# A nanobody against small nuclear ribonucleoprotein Sm D2

Target, Sm D2: MSLLNKPKTEMTPEELQKREEEEFNTGPLSVLTQSVKNNTQVLVNCRNNKKLLGRVKAFDRHCNMVLENVKEMWTEVPKSGKGKKKSKPVNKDRYISKMFLRGDSVIVVLRNPLITGK

Starting nanobody, numbered sequentially along the chain: QVQLQESGGGLVQAGGSLRLSCTVSGRTLSDGIMGWFRQAAGKGREFVAAMLLSSDLTYHTDSVKGRFTISKDSAKNTMYLQMNSLKPEDTAVYYCAHVPPSRVTDITRGYANWGQGTQVTVSS

In silico complex, binder last:
Amino acid sequence: MSLLNKPKTEMTPEELQKREEEEFNTGPLSVLTQSVKNNTQVLVNCRNNKKLLGRVKAFDRHCNMVLENVKEMWTEVPKSGKGKKKSKPVNKDRYISKMFLRGDSVIVVLRNPLITGK
Amino acid sequence: QVQLQESGGGLVQAGGSLRLSCTVSGRTLSDGIMGWFRQAAGKGREFVAAMLLSSDLTYHTDSVKGRFTISKDSAKNTMYLQMNSLKPEDTAVYYCAHVPPSRVTDITRGYANWGQGTQVTVSS
């Protein structure tokens, strides 16, 4: 019987600890758990239209994260001056060796299939 | 204006322990990132450890991992760096620093407020 279906107000301290383990191993946070365990990359889509490709060193239930070896990626549309055809987007990136990421900036976390093999 | 003051530095024998404090005034320690940096004589300032204040997440550089522990006491508006198993190469001026949450993507740079520094000397 899954503790995720039981109200937290009805749980003992031992059940609360077990529920936390179930949430991290089987819930939406499991991608982060596997990244930490296997030292593999994740792709994080952020609310500021940036994507982060990096390794998760640590995280919490609110998706606050410590990331390492991060490639931050985004696109910019150059300011057009004249001769108005639509400006093409330019891909940008930068390297961040270590960072904190606030969970409130995270839209989705995806496993990088190329790193995990098949 | 956030103001930071380090304390707790001094002379200690190799293998010993020391706890540095960083007291914050002007704002409460509730948000942003706090970090510890150090600068040995004739060298650049290097990152030591950082804490995301809205969380318990911390990061320690590899050379101090397992020996140094960053922590906070929100009631005292103070961040700490517990330094154990000290080595002569840990000798430096240690600085604490803070950056508000809207400015942080990199924990090794971009800190807005700095303390004056406290000297730690580890003798062999």
């Amino acid at each position: 019987m899954s503790l995720l279906n039981k109200p937290k107000t009805e749980m003992t301290p031992e059940e609360l600890q077990k529920r936390e383990e179930e949430e991290f191993n089987t819930g939406p946070l499991s991608v982060l758990t596997q990244s930490v365990k296997n030292n593999t990359q994740v792709l994080v889509n952020c609310r500021n239209n940036k994507k982060l490709l990096g390794r998760v060193k640590a995280f919490d239930r609110h998706c606050n994260m410590v990331l390492e070896n991060v490639k931050e990626m985004w696109t910019e549309v150059p300011k057009s001056g004249k001769g108005k055809k639509k400006s093409k987007p330019v891909n940008k990136d930068r390297y961040i060796s270590k960072m904190f990421l606030r969970g409130d900036s995270v839209i989705v976390v995806l496993r990088n299939p190329l790193i995990t093999g098949k | 204006q956030v103001q930071l003051q380090e304390s707790g530095g001094g002379l200690v024998q190799a293998g010993g322990s020391l706890r540095l404090s960083c007291t914050v005034s002007g704002r409460t320690l509730s948000d942003g990132i706090m970090g510890w940096f150090r600068q040995a004589a004739g060298k650049g300032r290097e990152f030591v450890a950082a804490m995301l204040l809205s969380s318990d997440l911390t990061y320690h550089t590899d050379s101090v991992k397992g020996r140094f522990t960053i922590s906070k006491d929100s009631a005292k508006n103070t961040m700490y760096l517990q330094m154990n198993s000290l080595k002569p190469e840990d000798t430096a001026v240690y600085y604490c620093a803070h950056v508000p949450p809207s400015r942080v993507t990199d924990i090794t740079r971009g800190y807005a407020n700095w303390g004056q520094g406290t000297q730690v000397t580890v003798s062999s």

Every structure here is computed, and every statement about binding rests on prediction rather than measurement.

## 1. L52F and Y59W

Both changes enlarge CDR2 residues. The binder's Leu52 rests against target Asn64 and Phe100, while its Tyr59 lies over target Val66, Glu68 and Lys98 and hydrogen-bonds to Glu68.

The mutant is a much poorer predicted binder, so the starting sequence remains the working design. No reliable pose emerges. The larger rings may crowd the interface, but their effects cannot be separated.

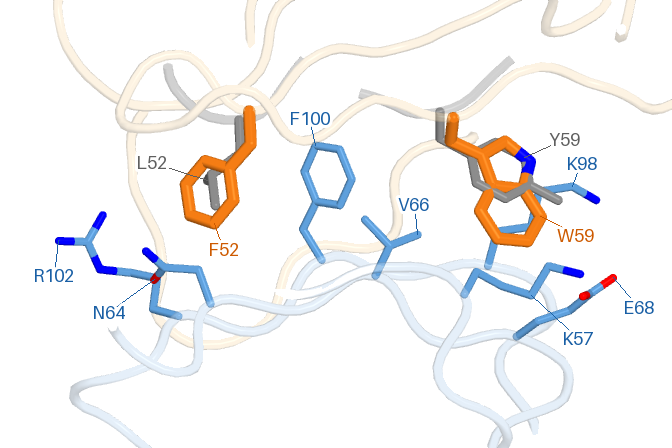
L52F and Y59W near target Asn64, Val66, Glu68, Lys98 and Phe100, with old side chains gray, new ones orange and target residues blue. Throughout, dashed lines are the polar contacts of just the one model drawn; the discussion ignores those that don't recur across predictions.

## 2. P100S and I107D

In CDR3, Pro100 has no lasting contact with the target. Ile107 forms a backbone hydrogen bond with target Lys98 and sits against the strand formed by Lys98, Met99 and Phe100.

The modelled interaction gets much weaker, and both changes are dropped. The binder's placement is uncertain. Aspartate is probably costly to bury beside methionine and phenylalanine, though losing proline could also loosen the loop.

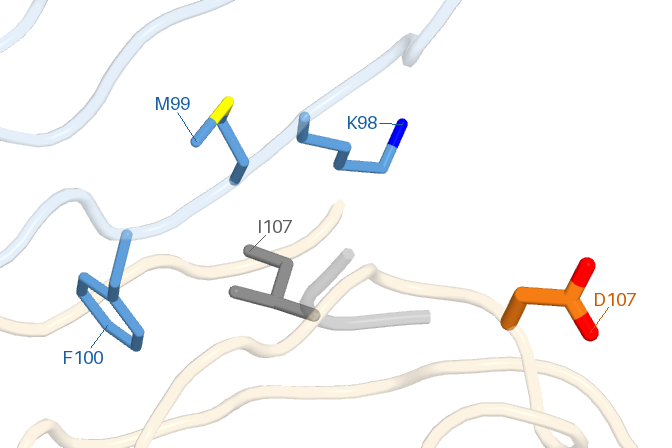
I107D laid onto the earlier pose, beside target Lys98, Met99 and Phe100.

## 3. Y59W and R103Q

Tyr59, the partner of target Glu68, becomes tryptophan. Arg103 in CDR3, which touches nothing consistently, loses its charge.

This pair gives a far poorer predicted binder and is discarded. There is no dependable pose to inspect, but Trp59 is shared with mutant 1, which casts suspicion on its bulk.

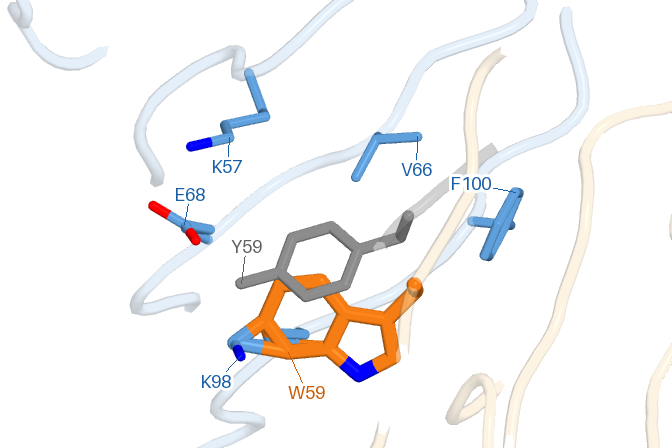
Y59W with target Lys57, Val66, Glu68, Lys98 and Phe100.

## 4. I33Y and L57Y

Tyrosine replaces two aliphatic residues. Ile33 in CDR1 touches target Phe100, and Leu57 in CDR2 nestles among target Ala58, Phe59, Asn64, Met65, Val66 and Phe100.

The modelled interaction weakens sharply, leaving the working design as it is. The mutant finds no convincing pose, perhaps because long, rigid rings cannot fit spaces that suit compact branched chains.

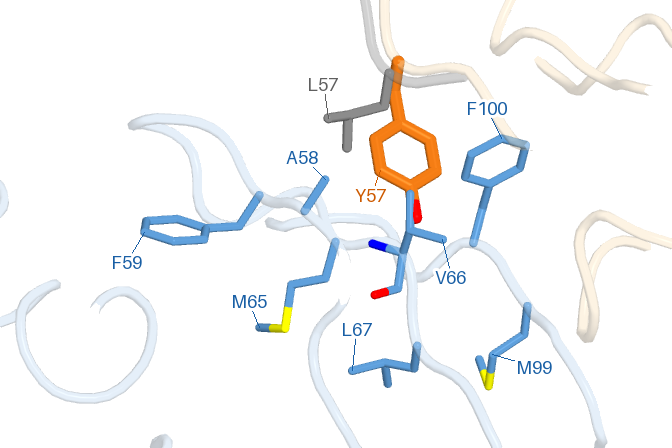
L57Y laid onto the earlier pose, among target Ala58, Phe59, Met65, Val66 and Phe100.

## 5. L57S and I107G

These changes shrink Leu57 and Ile107, which both reach target Phe100 and also cover Val66 and Met99, respectively.

The result is a much poorer predicted binder, and neither change is kept. Its position on the target is unresolved. Serine and glycine presumably leave too little nonpolar surface to bury against these strands.

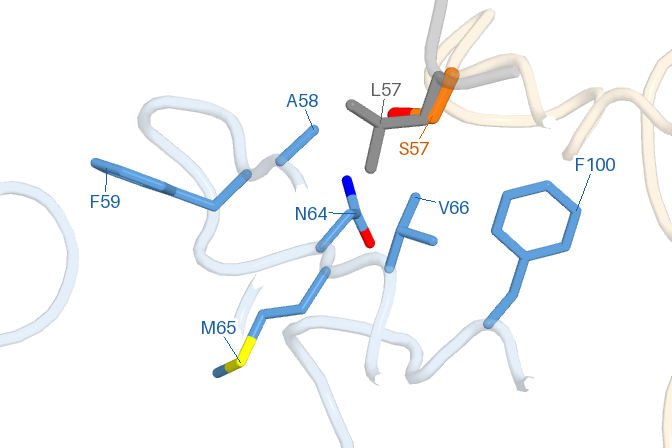
L57S laid onto the earlier pose, among target Ala58, Phe59, Asn64, Met65, Val66 and Phe100.

## 6. V104N and T105I

These CDR3 neighbours trade polarity. Val104 has no regular partner on the target, and Thr105 hydrogen-bonds to target Arg94.

The modelled interaction gets stronger, and the mutant becomes the working design. Asn104 hydrogen-bonds to target Glu72 and leans on Met99. Ile105 gives up the Arg94 bond but makes a backbone hydrogen bond with target Phe100. The loop seems to settle more closely along the strand, although neither change can take the credit alone.

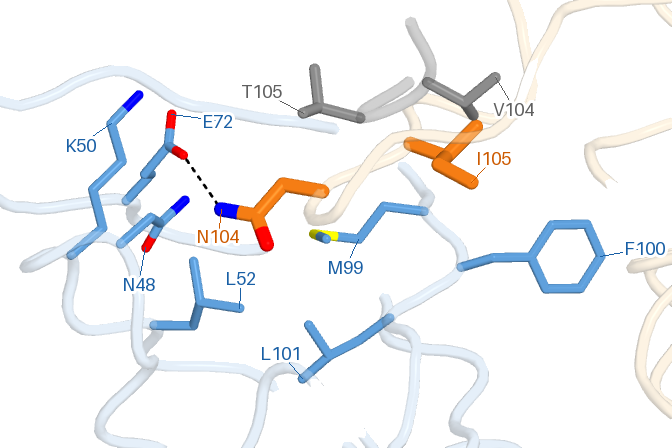
V104N and T105I near target Glu72, Met99 and Phe100, with the old binder laid onto the new pose.

## 7. L52F and Y59W

The changes of mutant 1 now enter the new working design, where Leu52 still meets target Asn64 and Phe100, and Tyr59 still bonds to Glu68.

Again the mutant is a far poorer predicted binder and is set aside. Phe52 extends to target Leu101 and Arg102, Trp59 reaches Lys57, and the binder's Ser55 gains a hydrogen bond to target Asp60. However, the Glu68 bond disappears and the binder's Leu57 leaves Phe100. Wider contact apparently does not make up for a disturbed fit.

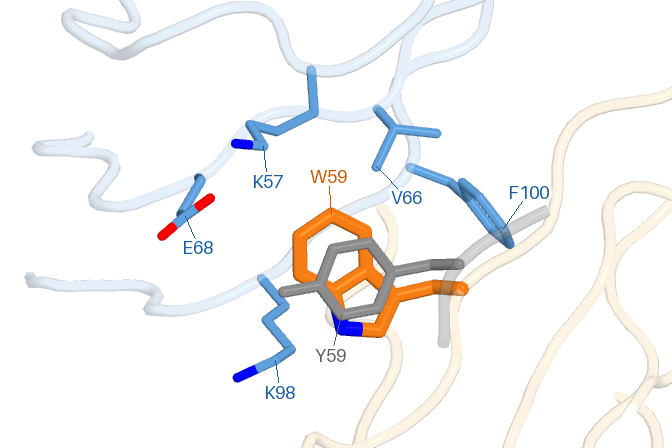
Y59W among target Lys57, Val66, Glu68, Lys98 and Phe100.

## 8. I33Y and Y59W

Larger aromatics replace Ile33, next to target Phe100, and Tyr59, over target Val66, Glu68 and Lys98.

The modelled interaction becomes much weaker, so the working design stands. Tyr33 still touches Phe100, while Trp59 adds Lys57 and lacks the Glu68 bond. Crowding is plausible, but the contacts hardly explain so large a loss.

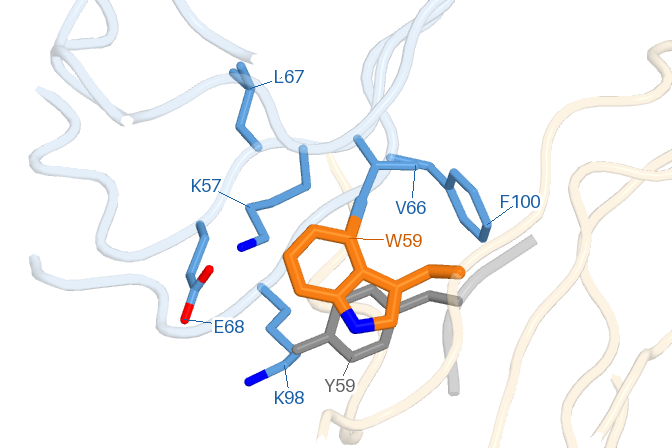
Y59W beside target Lys57, Val66, Leu67, Glu68, Lys98 and Phe100.

## 9. R103P and I107N

In the working design, the binder's Arg103 now touches target Ser105. Ile107 remains against target Lys98, Met99 and Phe100.

A much poorer predicted binder results, and the pair is dropped. No pose can be trusted. Asparagine puts a polar amide on a largely nonpolar patch, and proline may separately distort CDR3.

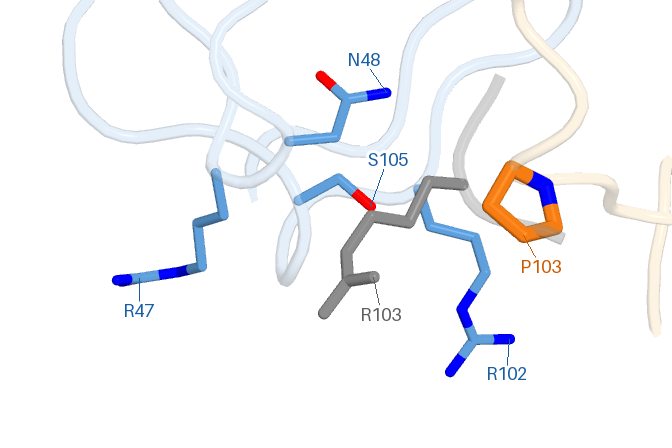
R103P near target Arg47, Asn48, Arg102 and Ser105.

## 10. L52F and D106T

Leu52, against target Asn64 and Phe100, becomes aromatic. Asp106 in CDR3, against target Ile96, loses its charge.

The modelled interaction gets far weaker, and neither change survives. Phe52 keeps the old contacts and adds target Arg102, while Thr106 only grazes Ile96, Lys98 and Met99. Phe52 has now fared poorly with different partners, suggesting it is too bulky, though looser contact at 106 may contribute.

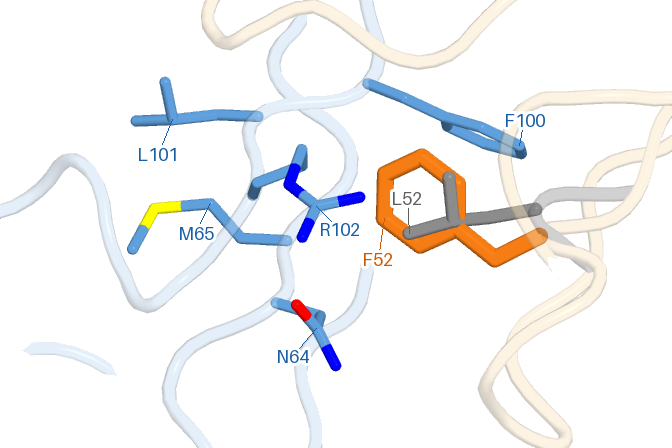
L52F among target Asn64, Met65, Phe100, Leu101 and Arg102.

## 11. R103D and N104R

The charge is reversed at Arg103, which touches target Ser105. A positive charge replaces Asn104, the partner of target Glu72 and Met99.

This mutant is a poorer predicted binder and is not adopted. Asp103 hydrogen-bonds to target Ser105 and, backbone to backbone, to Arg102, but lies near the target's Asp104. Arg104 forms a salt bridge with Glu72 and touches target Leu52, Met99 and Leu101, yet approaches Lys50 and Arg94. Repulsion from like charges probably outweighs the new bonds.

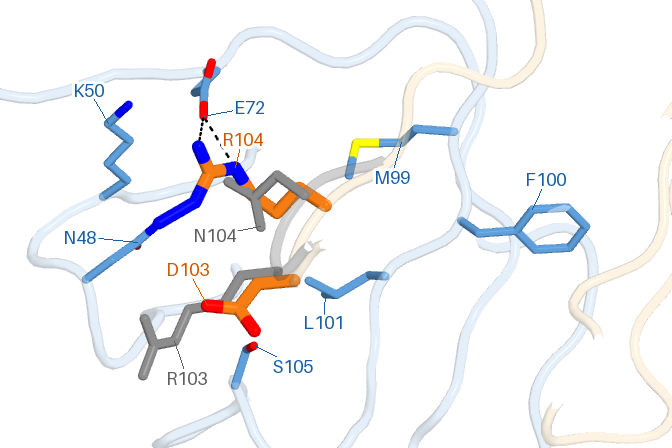
R103D and N104R with target Lys50, Glu72, Met99, Leu101 and Ser105.

## 12. R103P and I107P

Proline replaces both Arg103, beside target Ser105, and Ile107, whose backbone pairs with target Lys98.

The modelled interaction is much weaker, and the working design stays. The mutant has no well-defined pose. Proline restricts the backbone and has no amide hydrogen to donate, so it could disrupt strand pairing as well as remove isoleucine's nonpolar contacts.

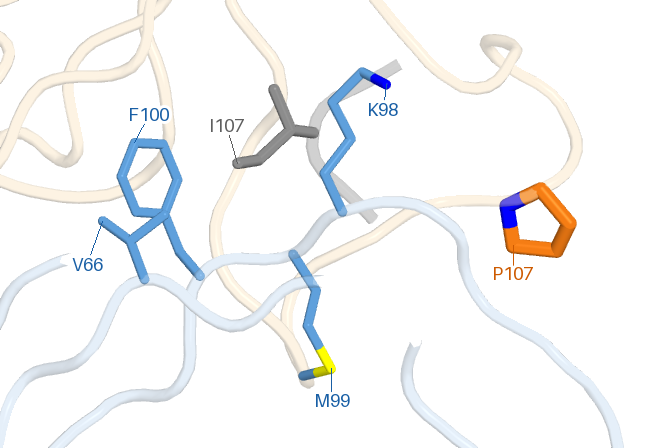
I107P laid onto the earlier pose, beside target Val66, Lys98, Met99 and Phe100.

## 13. I33V and L52K

Ile33 and Leu52 both border target Phe100, with Leu52 also touching Asn64. The first is shortened and the second gains a charge.

Together they make a far poorer predicted binder and are abandoned. The docking is uncertain. Lysine would bring positive charge close to Phe100 and target Arg102, while valine might leave a gap.

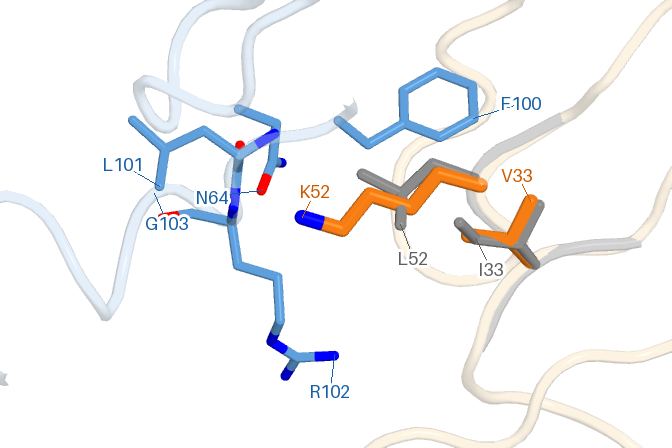
I33V and L52K laid onto the earlier pose, near target Asn64, Phe100, Leu101 and Arg102.

## 14. A50G and D106Y

Ala50 in CDR2 loses the methyl group that touches target Phe100. Asp106, against target Ile96, becomes a large aromatic.

The modelled interaction weakens greatly, so both changes are discarded. Without a credible pose, a cavity beside Phe100 and crowding near Ile96 are both possible explanations.

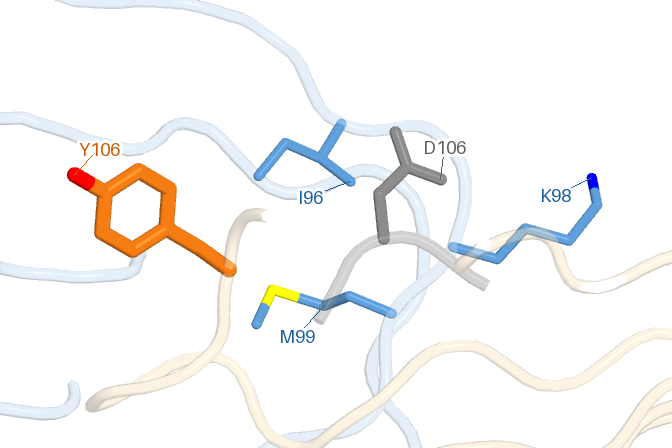
D106Y laid onto the earlier pose, near target Ile96, Lys98 and Met99.

## 15. L57F and Y59E

Leu57 fills the site around target Met65, Val66 and Phe100. Nearby, Tyr59 touches target Val66 and Lys98 and bonds to Glu68.

The mutant is a much poorer predicted binder and is not retained. The pose shifts, leaving Phe57 against only target Lys57, Ala58 and Val66. Glu59 forms a salt bridge with Lys98, but the binder's Asp31 loses its bridge to Arg102, Ala50 leaves Phe100, and Leu52 leaves Asn64. The ring may fit the leucine site badly enough to displace the binder.

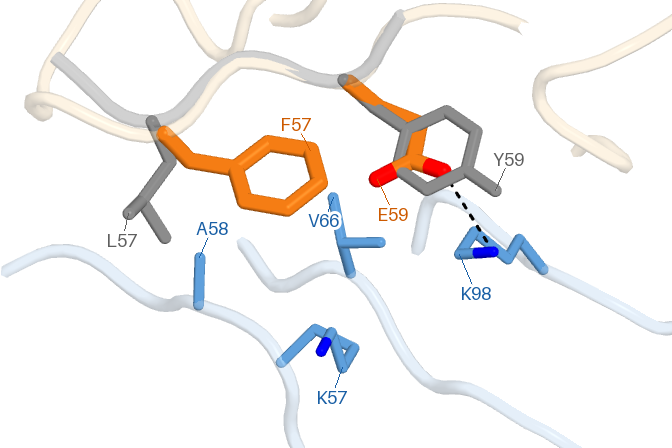
L57F and Y59E with target Lys57, Ala58, Val66 and Lys98, the old binder laid onto the new pose.

## 16. P101S and R103Q

Two CDR3 residues become neutral and polar. Pro101 only brushes target Arg102, and Arg103 touches target Ser105.

This mutant is a better predicted binder and takes over as the working design. Ser101 still just skims Arg102 and Gln103 has no persistent contact, but the binder's Ser54 gains a hydrogen bond to Arg102. The benefit may be indirect, through a more relaxed loop or less positive charge near Arg102. The result also supports Trp59 as the likelier liability in mutant 3.

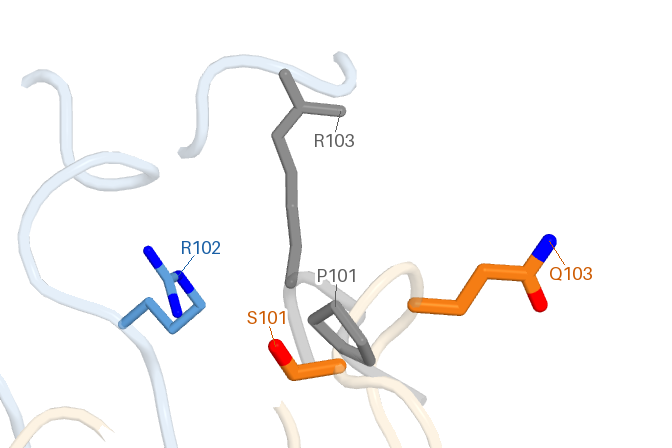
P101S and R103Q near target Arg102, with the old binder laid onto the new pose.

## 17. S54D and T108E

Acidic residues replace Ser54 in CDR2, which hydrogen-bonds to target Arg102, and Thr108 in CDR3, which lightly touches target Lys98.

The modelled interaction gets weaker, and the working design is unchanged. Asp54 forms a salt bridge with Arg102, but Glu108 finds no stable partner. The binder's Asn104 and Asp106 lose backbone-involving hydrogen bonds to target Arg94 and Ser97, respectively. The bridge seemingly cannot offset a loosened CDR3.

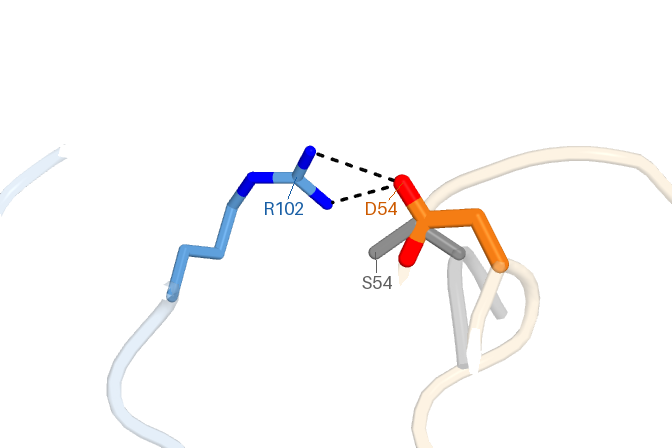
S54D beside target Arg102.

## 18. S55T and Y59E

Ser55 in CDR2, against target Asn64, gains a methyl group. Tyr59, over target Val66, Glu68 and Lys98, becomes acidic.

The modelled interaction is about as strong as before, so the working design is kept. Glu59 touches target Val66 and Phe100 and forms salt bridges with Lys57 and Lys98, but sits near the like charge of Glu68. The binder also gains contacts from Asp62 to Lys57, Gln103 to Asn48 and Asp106 to Ser97.

In exchange, Thr55 scarcely reaches target Asn64, Leu52 loses it, and Leu57 withdraws from Ala58 and Phe59. Gains and losses appear to cancel. Since Glu59 is tolerated here, Phe57 is the likelier problem in mutant 15.

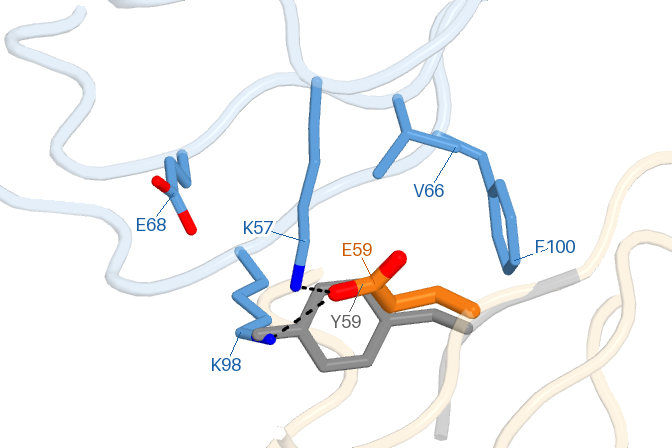
Y59E among target Lys57, Val66, Glu68, Lys98 and Phe100.

## The resulting design

The best design is mutant 16, carrying P101S, R103Q, V104N and T105I. It is a much better predicted binder than the start, with moderate confidence in its modelled interface.

Its sequence: QVQLQESGGGLVQAGGSLRLSCTVSGRTLSDGIMGWFRQAAGKGREFVAAMLLSSDLTYHTDSVKGRFTISKDSAKNTMYLQMNSLKPEDTAVYYCAHVPSSQNIDITRGYANWGQGTQVTVSS

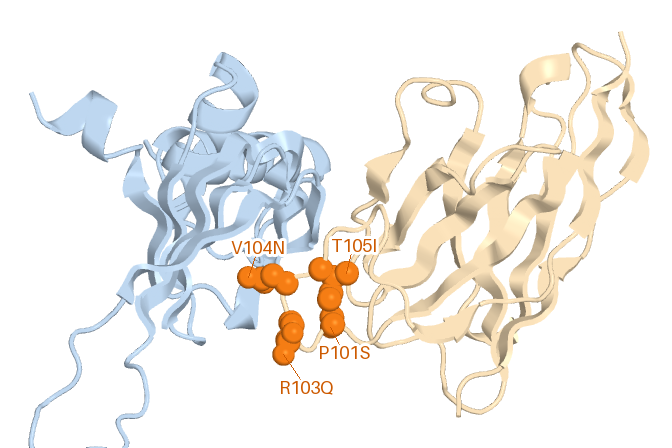
The final complex, with the target pale blue, the binder pale orange and the side chains that differ from the start as orange spheres.

## What Sm D2 wants from a binder

The predictions favor compact nonpolar side chains around target Phe100, supplied by the binder's Ile33, Ala50, Leu52, Leu57 and Ile107. Leu57 also covers the strands around target Ala58 and Val66, and Ile107 pairs its backbone with Lys98. Every mutant altering this group is a much poorer predicted binder, although each carries two changes.

Around that centre, the models favor polar partners: binder Asp31 and Ser54 for target Arg102, Asn104 for Glu72 and Arg94, and Asp106 for the Ser97 backbone. Position 59 suits tyrosine, which bonds to target Glu68, and can tolerate glutamate between the lysines. In CDR3, the favored pairs are Asn104 with Ile105, and Ser101 with Gln103.

The predictions argue against aromatic rings at binder positions 33, 52 and 57, tryptophan at 59, lysine at 52, and polar residues, glycine or proline at 107. They also discourage placing charges beside like charges on the target, or gaining a salt bridge at the cost of the existing fit.